Engineer: The site I'm looking at features a tryptophan, in a loop just past a helix. The target is a carboxypeptidase regulatory-like domain-containing protein from Polynucleobacter, possibly just one domain, and the binder is a nanobody.

Target: MKRYIVGLYLALMPLLSMAQLPPLQVSNEIRFIEGGVGLSESNAIEMEAKHWPVLLEFSQTNANKSEWVSNIVLLLKDANGVQLLSRQVDGPLILLDLKPGKYSSEATFGNQKLVNSFYVKNGEHKKININWK

Starting nanobody: DVQLQESGGGSVQAGGSLTLSCTASGLVFSINYMGWYRQAPGKERELIATISRDGSTSYKDSVQGRFIITRDNTGDNTKSTVTLQMNRLKPEDTAVYYCNTWSFYPRKDTWGQGTRVTVSS

In silico complex, binder last:
Amino acid sequence: MKRYIVGLYLALMPLLSMAQLPPLQVSNEIRFIEGGVGLSESNAIEMEAKHWPVLLEFSQTNANKSEWVSNIVLLLKDANGVQLLSRQVDGPLILLDLKPGKYSSEATFGNQKLVNSFYVKNGEHKKININWK
Amino acid sequence: DVQLQESGGGSVQAGGSLTLSCTASGLVFSINYMGWYRQAPGKERELIATISRDGSTSYKDSVQGRFIITRDNTGDNTKSTVTLQMNRLKPEDTAVYYCNTWSFYPRKDTWGQGTRVTVSS
Repeated sequence: MKRYIVGLYLALMPLLSMAQLPPLQVSNEIRFIEGGVGLSESNAIEMEAKHWPVLLEFSQTNANKSEWVSNIVLLLKDANGVQLLSRQVDGPLILLDLKPGKYSSEATFGNQKLVNSFYVKNGEHKKININWK
Repeated sequence: DVQLQESGGGSVQAGGSLTLSCTASGLVFSINYMGWYRQAPGKERELIATISRDGSTSYKDSVQGRFIITRDNTGDNTKSTVTLQMNRLKPEDTAVYYCNTWSFYPRKDTWGQGTRVTVSS
């Protein structure tokens, strides 16, 4: 009995980086990953965002507390007004592979539409929170 | 700036296994994703598995649980190798499989020449 206990070592095994992301999708040559339903998925997306050009995050503020929201209808356009993405986002988070340049987003939550303009710089990893009050 | 070498295709009976390999060389430090697309006859090319620089994976539903993408974590910064272990193969997995790499900065997409996989019933 005691011989087995003495031989036991706490090995620091490296965690396998086998976290699973939602599927990578393509629309009009824009690669994107959407999701963030549940803690494991949202953590994976937020870790991956450190490498992506853009993360959009959707939230609503009630009584001075912000919470993630989903079922956002997102329309994304480039500087020339060309539609790049038009979809209902599956979750509160979407990673976007956008080249450097200026973009506009129209995000609708329920009956409320918000319009944002933003710029992507070369080498930037930008997080943009779209928040409904 | 990135060159891809694919291997591992062939013919197998349904229920069998194959392993595909893809080695990227050249400017590999800029690669953000490596992965596999496939194209069956008369179908559009589809993305089936990816692995990020940090080792995060994603799979199309039709291969989830049967296919496993892994990345070689050796310290050789001049090459990056991924493998696709394909288990419990079905006739509908018959396709040409393409290795693909993707980078954000610089924005670049590189494709392998394709590897034929045939699964007979």

Analyst: That is the target's W52, numbering each chain sequentially rather than by an antibody scheme. Every structure and binding outcome here is computed, not measured.

Engineer: The first step pairs D54S and S56A in the binder's CDR2. D54 hydrogen-bonds to target H51 but sits near the acidic E48, while S56 rests on target L21. Is this variant worth synthesizing for tighter binding?

Analyst: Likely yes: predicted binding improves, and it becomes the parent sequence. S54 hydrogen-bonds to target E48, and A56 meets target A19, L21 and E48. Relieving charge repulsion plausibly helps, though neither mutation is isolated.

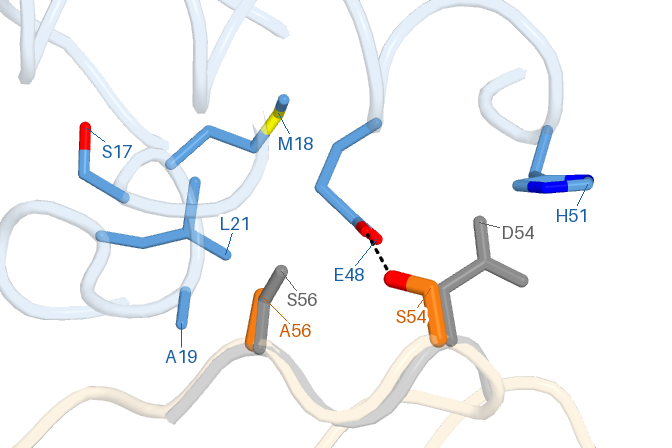
D54S and S56A near target A19, L21, E48 and H51, with old side chains gray, new ones orange and target residues blue. In every panel, a dashed line is a polar contact in that particular model; the text follows the consensus of the predictions, so the two can differ.

Engineer: Binder T57 makes backbone-to-backbone hydrogen bonds with target A19 and L21. Is binding lost with T57Q?

Analyst: No, it's predicted to be preserved, and the parent stays. Glutamine adds contact with target M18 and keeps those bonds, which probably matter more than the side chain.

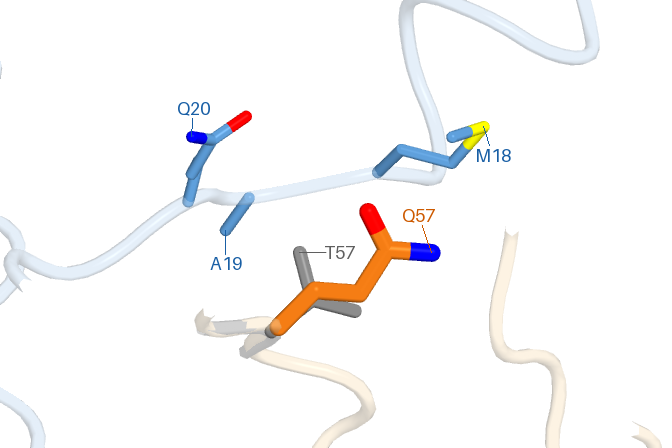
T57Q beside target M18, A19 and Q20.

Engineer: In CDR3, F104 nestles against target H51, W52, P53 and D97. Does F104Y cost us anything?

Analyst: Yes, predicted binding falls sharply, with no reliable bound arrangement. The spot may have no room for an added hydroxyl.

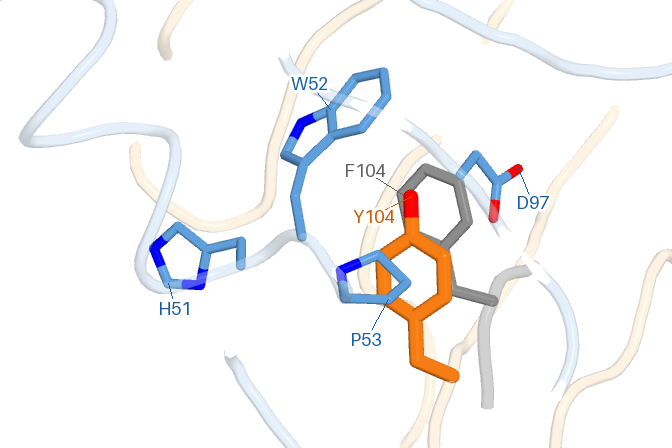
F104Y with target H51, W52, P53 and D97.

Engineer: Is F104M, replacing the same ring, worth making?

Analyst: No, it's predicted to bind far worse. Methionine reaches target H51, W52 and P53 but misses D97. Binder Y37 and W102 gain contacts, while Y33 loses its hydrogen bond to target W52, and binder S52 and S54 lose theirs to target E48. A flexible chain seems a poor substitute for a flat ring.

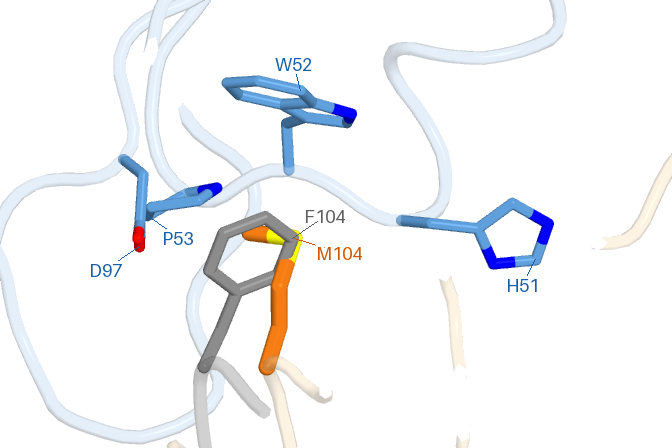
F104M with target H51, W52, P53 and D97.

Engineer: Binder A56 touches target A19, L21 and E48. Y105, in CDR3, lies along target P53 and the N122 to H125 loop, hydrogen-bonding to E124's backbone. Is binding lost with A56P plus Y105F?

Analyst: Yes, modelled binding declines. P56 lacks the contact with target E48, and F105, having no hydroxyl, loses the bond to E124. Either could be responsible.

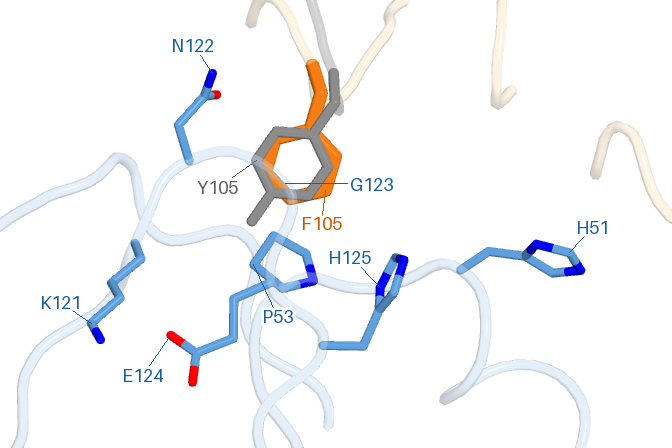
Y105F beside target P53 and N122 to H125.

Engineer: At those same positions, do A56I and Y105G together cost us anything?

Analyst: Yes, a great deal of predicted binding, and no dependable complex emerges. Isoleucine may crowd its neighbors and glycine removes the ring, but their effects can't be separated.

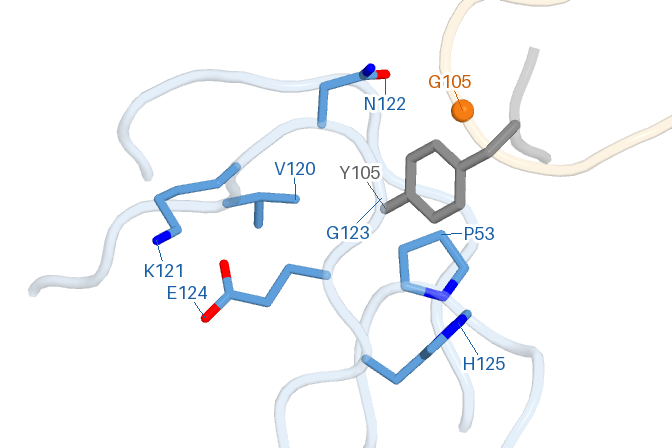
Y105G overlaid on the earlier design's pose, near target P53 and V120 to H125.

Engineer: Would Y105S alone, trading that ring for a small hydroxyl side chain, be worth synthesizing?

Analyst: No, its predicted binding is weaker. Serine only grazes target G123, and binder A56 loses touch with target A19. Tyrosine's size seems necessary to span this loop.

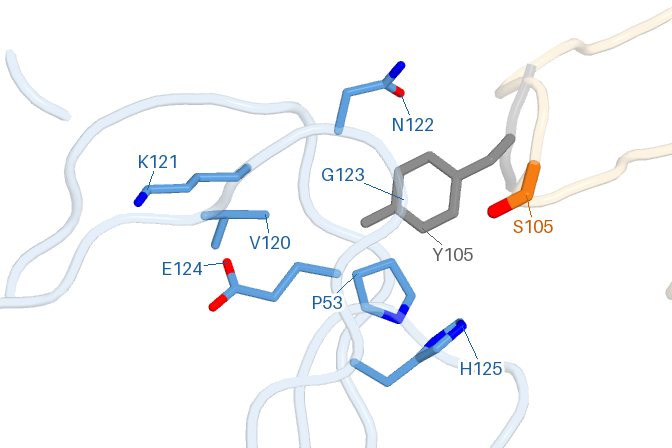
Y105S near target P53 and V120 to H125.

Engineer: Back in CDR2, S58 sits against target L21 and P23. Is binding lost with S58V?

Analyst: No, a gain is predicted, and this is the new parent sequence. Valine keeps both contacts and adds target L24, so a nonpolar side chain likely suits this greasy stretch. Binder Y33, W102 and R107 pick up target L21, W52 and E29's backbone respectively, while A56 loses target A19.

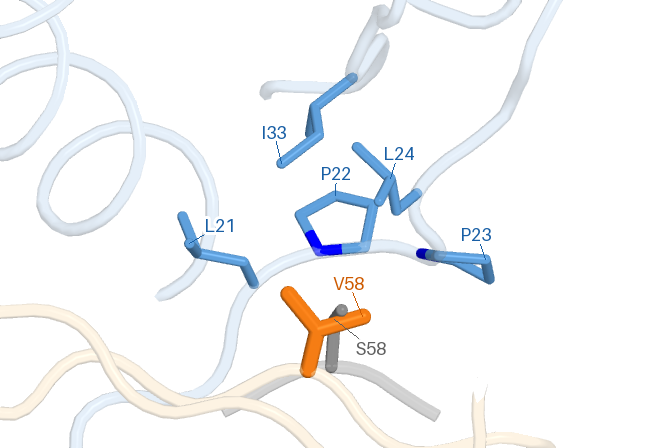
S58V against target L21, P22, P23 and L24.

Engineer: Its neighbor T57 still pairs with the backbone of target A19 and L21. Does T57V cost anything?

Analyst: No cost; modelled binding holds, and the parent is unchanged. Valine touches target M18 and Q20 and retains the pairing, again suggesting that the backbone does the work.

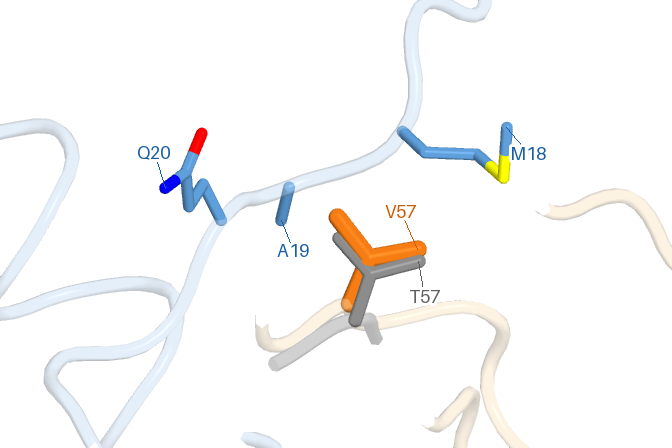
T57V beside target M18, A19 and Q20.

Engineer: In CDR1, Y33 contacts target L21 and hydrogen-bonds to target E48 and W52. Is Y33E worth making together with F104S, which removes the ring beside target W52 and P53?

Analyst: No, it's expected to bind far worse, with no trustworthy placement. Two aromatic contacts disappear and an acid could land near target E48, so the blame can't be assigned.

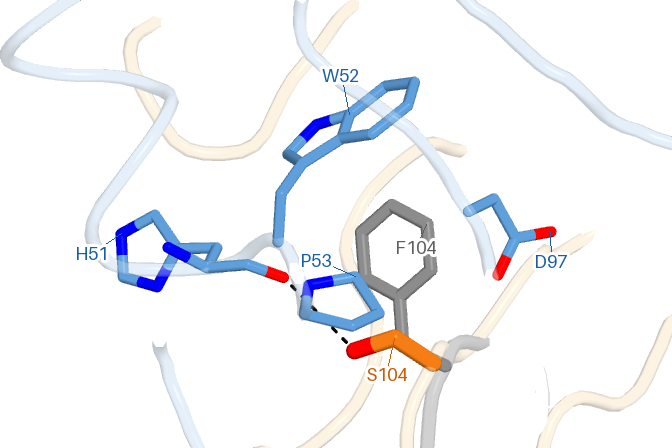
F104S with target H51, W52, P53 and D97.

Engineer: F104 also borders the target's acidic D97. Is binding lost with F104K?

Analyst: Yes, predicted binding drops steeply, and the binder's position is uncertain. Any attraction to target D97 apparently can't make up for the missing ring.

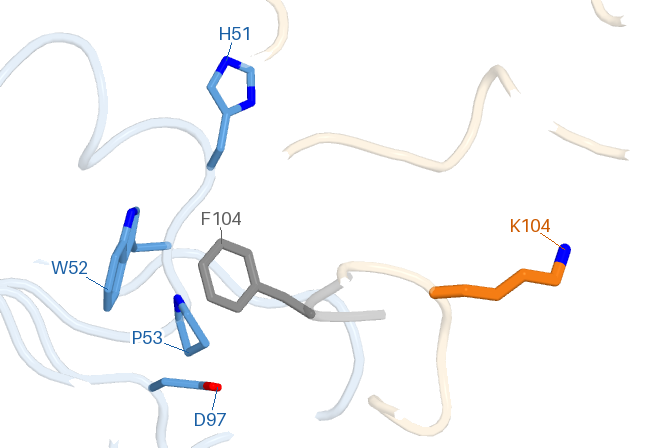
F104K overlaid on the earlier design's pose, with target H51, W52, P53 and D97.

Engineer: G55 in CDR2 just brushes target S17 and A19, and D109 in CDR3 forms a salt bridge with target R31. Does G55R plus D109P cost us anything?

Analyst: Yes, the predicted loss is large, without a credible complex. Proline can't form that bridge, and arginine may strain a turn suited to glycine. Either or both could matter.

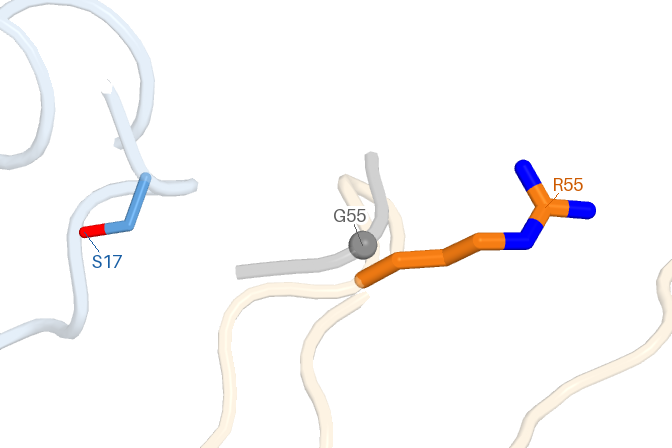
G55R near target S17.

Engineer: R107 in CDR3 forms a salt bridge with target D97, hydrogen-bonds to the backbones of target E29 and D97, and lies against the like-charged K99. Is R107Y worth synthesizing?

Analyst: No, it's predicted to bind far worse, and no convincing fit appears. Losing the charge pairing and hydrogen bonds likely outweighs any relief near target K99.

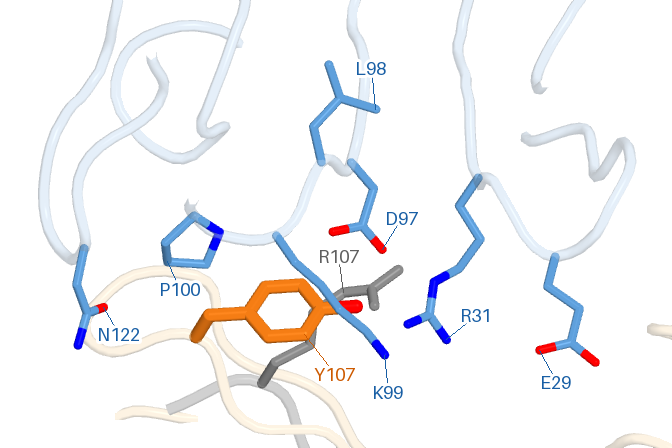
R107Y among target E29, R31, D97 and K99.

Engineer: N32 in CDR1 makes only glancing contact with target H51, and T57 has its backbone pairing. Is binding lost with N32D plus T57V?

Analyst: No, it's predicted to improve, so both enter the parent sequence. V57 touches target M18 and Q20 as before. Since T57V alone was neutral, N32D or the combination seems responsible. The contacts don't explain why: D32 still only skims target H51, and binder R107 loses its bond to target E29.

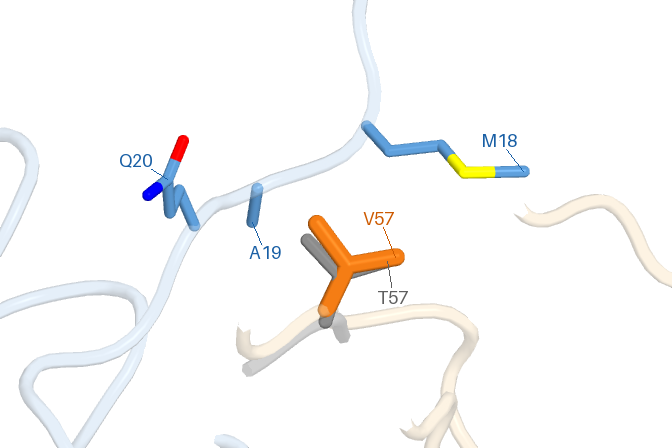
T57V, made alongside N32D, beside target M18, A19 and Q20.

Engineer: Do D32F, at that light contact, and F104L, replacing the ring against target H51, W52, P53 and D97, together cost us anything?

Analyst: Yes, computed binding is far weaker, with no reliable docking. That fits the other replacements of binder F104, though D32F may contribute.

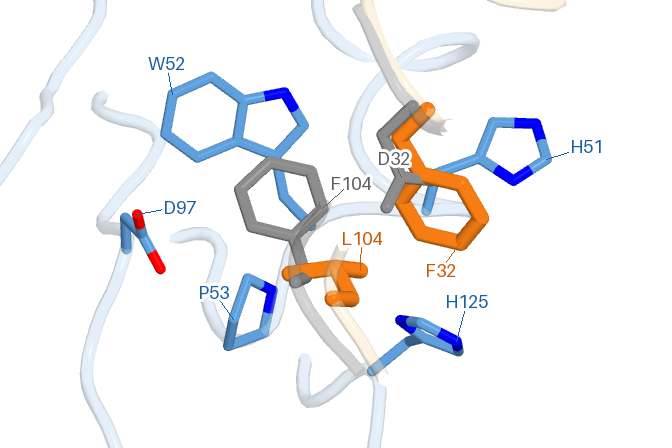
F104L and D32F overlaid on the earlier design's pose, near target H51, W52, P53 and D97.

Engineer: Which design comes out best?

Analyst: The one carrying N32D, D54S, S56A, T57V and S58V. It's predicted to bind far better than the start, with a confidently modelled interface.

Final nanobody: DVQLQESGGGSVQAGGSLTLSCTASGLVFSIDYMGWYRQAPGKERELIATISRSGAVVYKDSVQGRFIITRDNTGDNTKSTVTLQMNRLKPEDTAVYYCNTWSFYPRKDTWGQGTRVTVSS

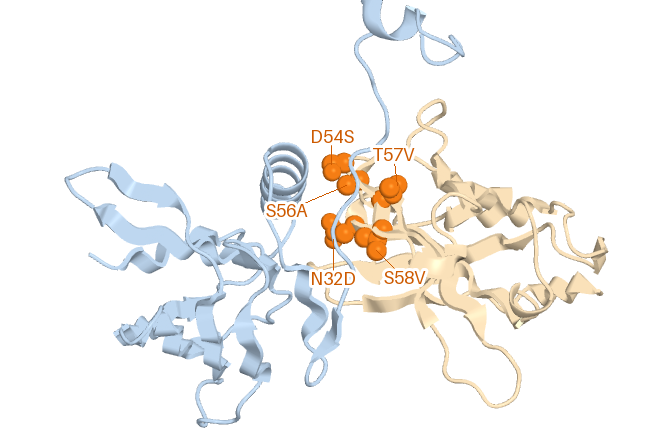
The final complex, with the target pale blue, the binder pale orange and side chains that differ from the start as orange spheres.

Engineer: So what does this target want from a binder?

Analyst: In CDR3, the predictions favor phenylalanine at 104 against target H51, W52 and P53, tyrosine at 105 along the N122 to H125 loop, and arginine at 107 for target D97. They also support keeping binder Y33, G55 and D109, though those change only in paired mutations.

In CDR2, they favor small neutral residues at 54 and 56 near target E48, an intact backbone pairing at 57, where the side chain can vary, and valine at 58 against target L21, P23 and L24. Aspartate at binder position 32 accompanies a predicted gain, for unclear reasons.

They argue against acids beside target E48, shrinking binder Y105, removing R107's charge, and replacing F104, even with tyrosine.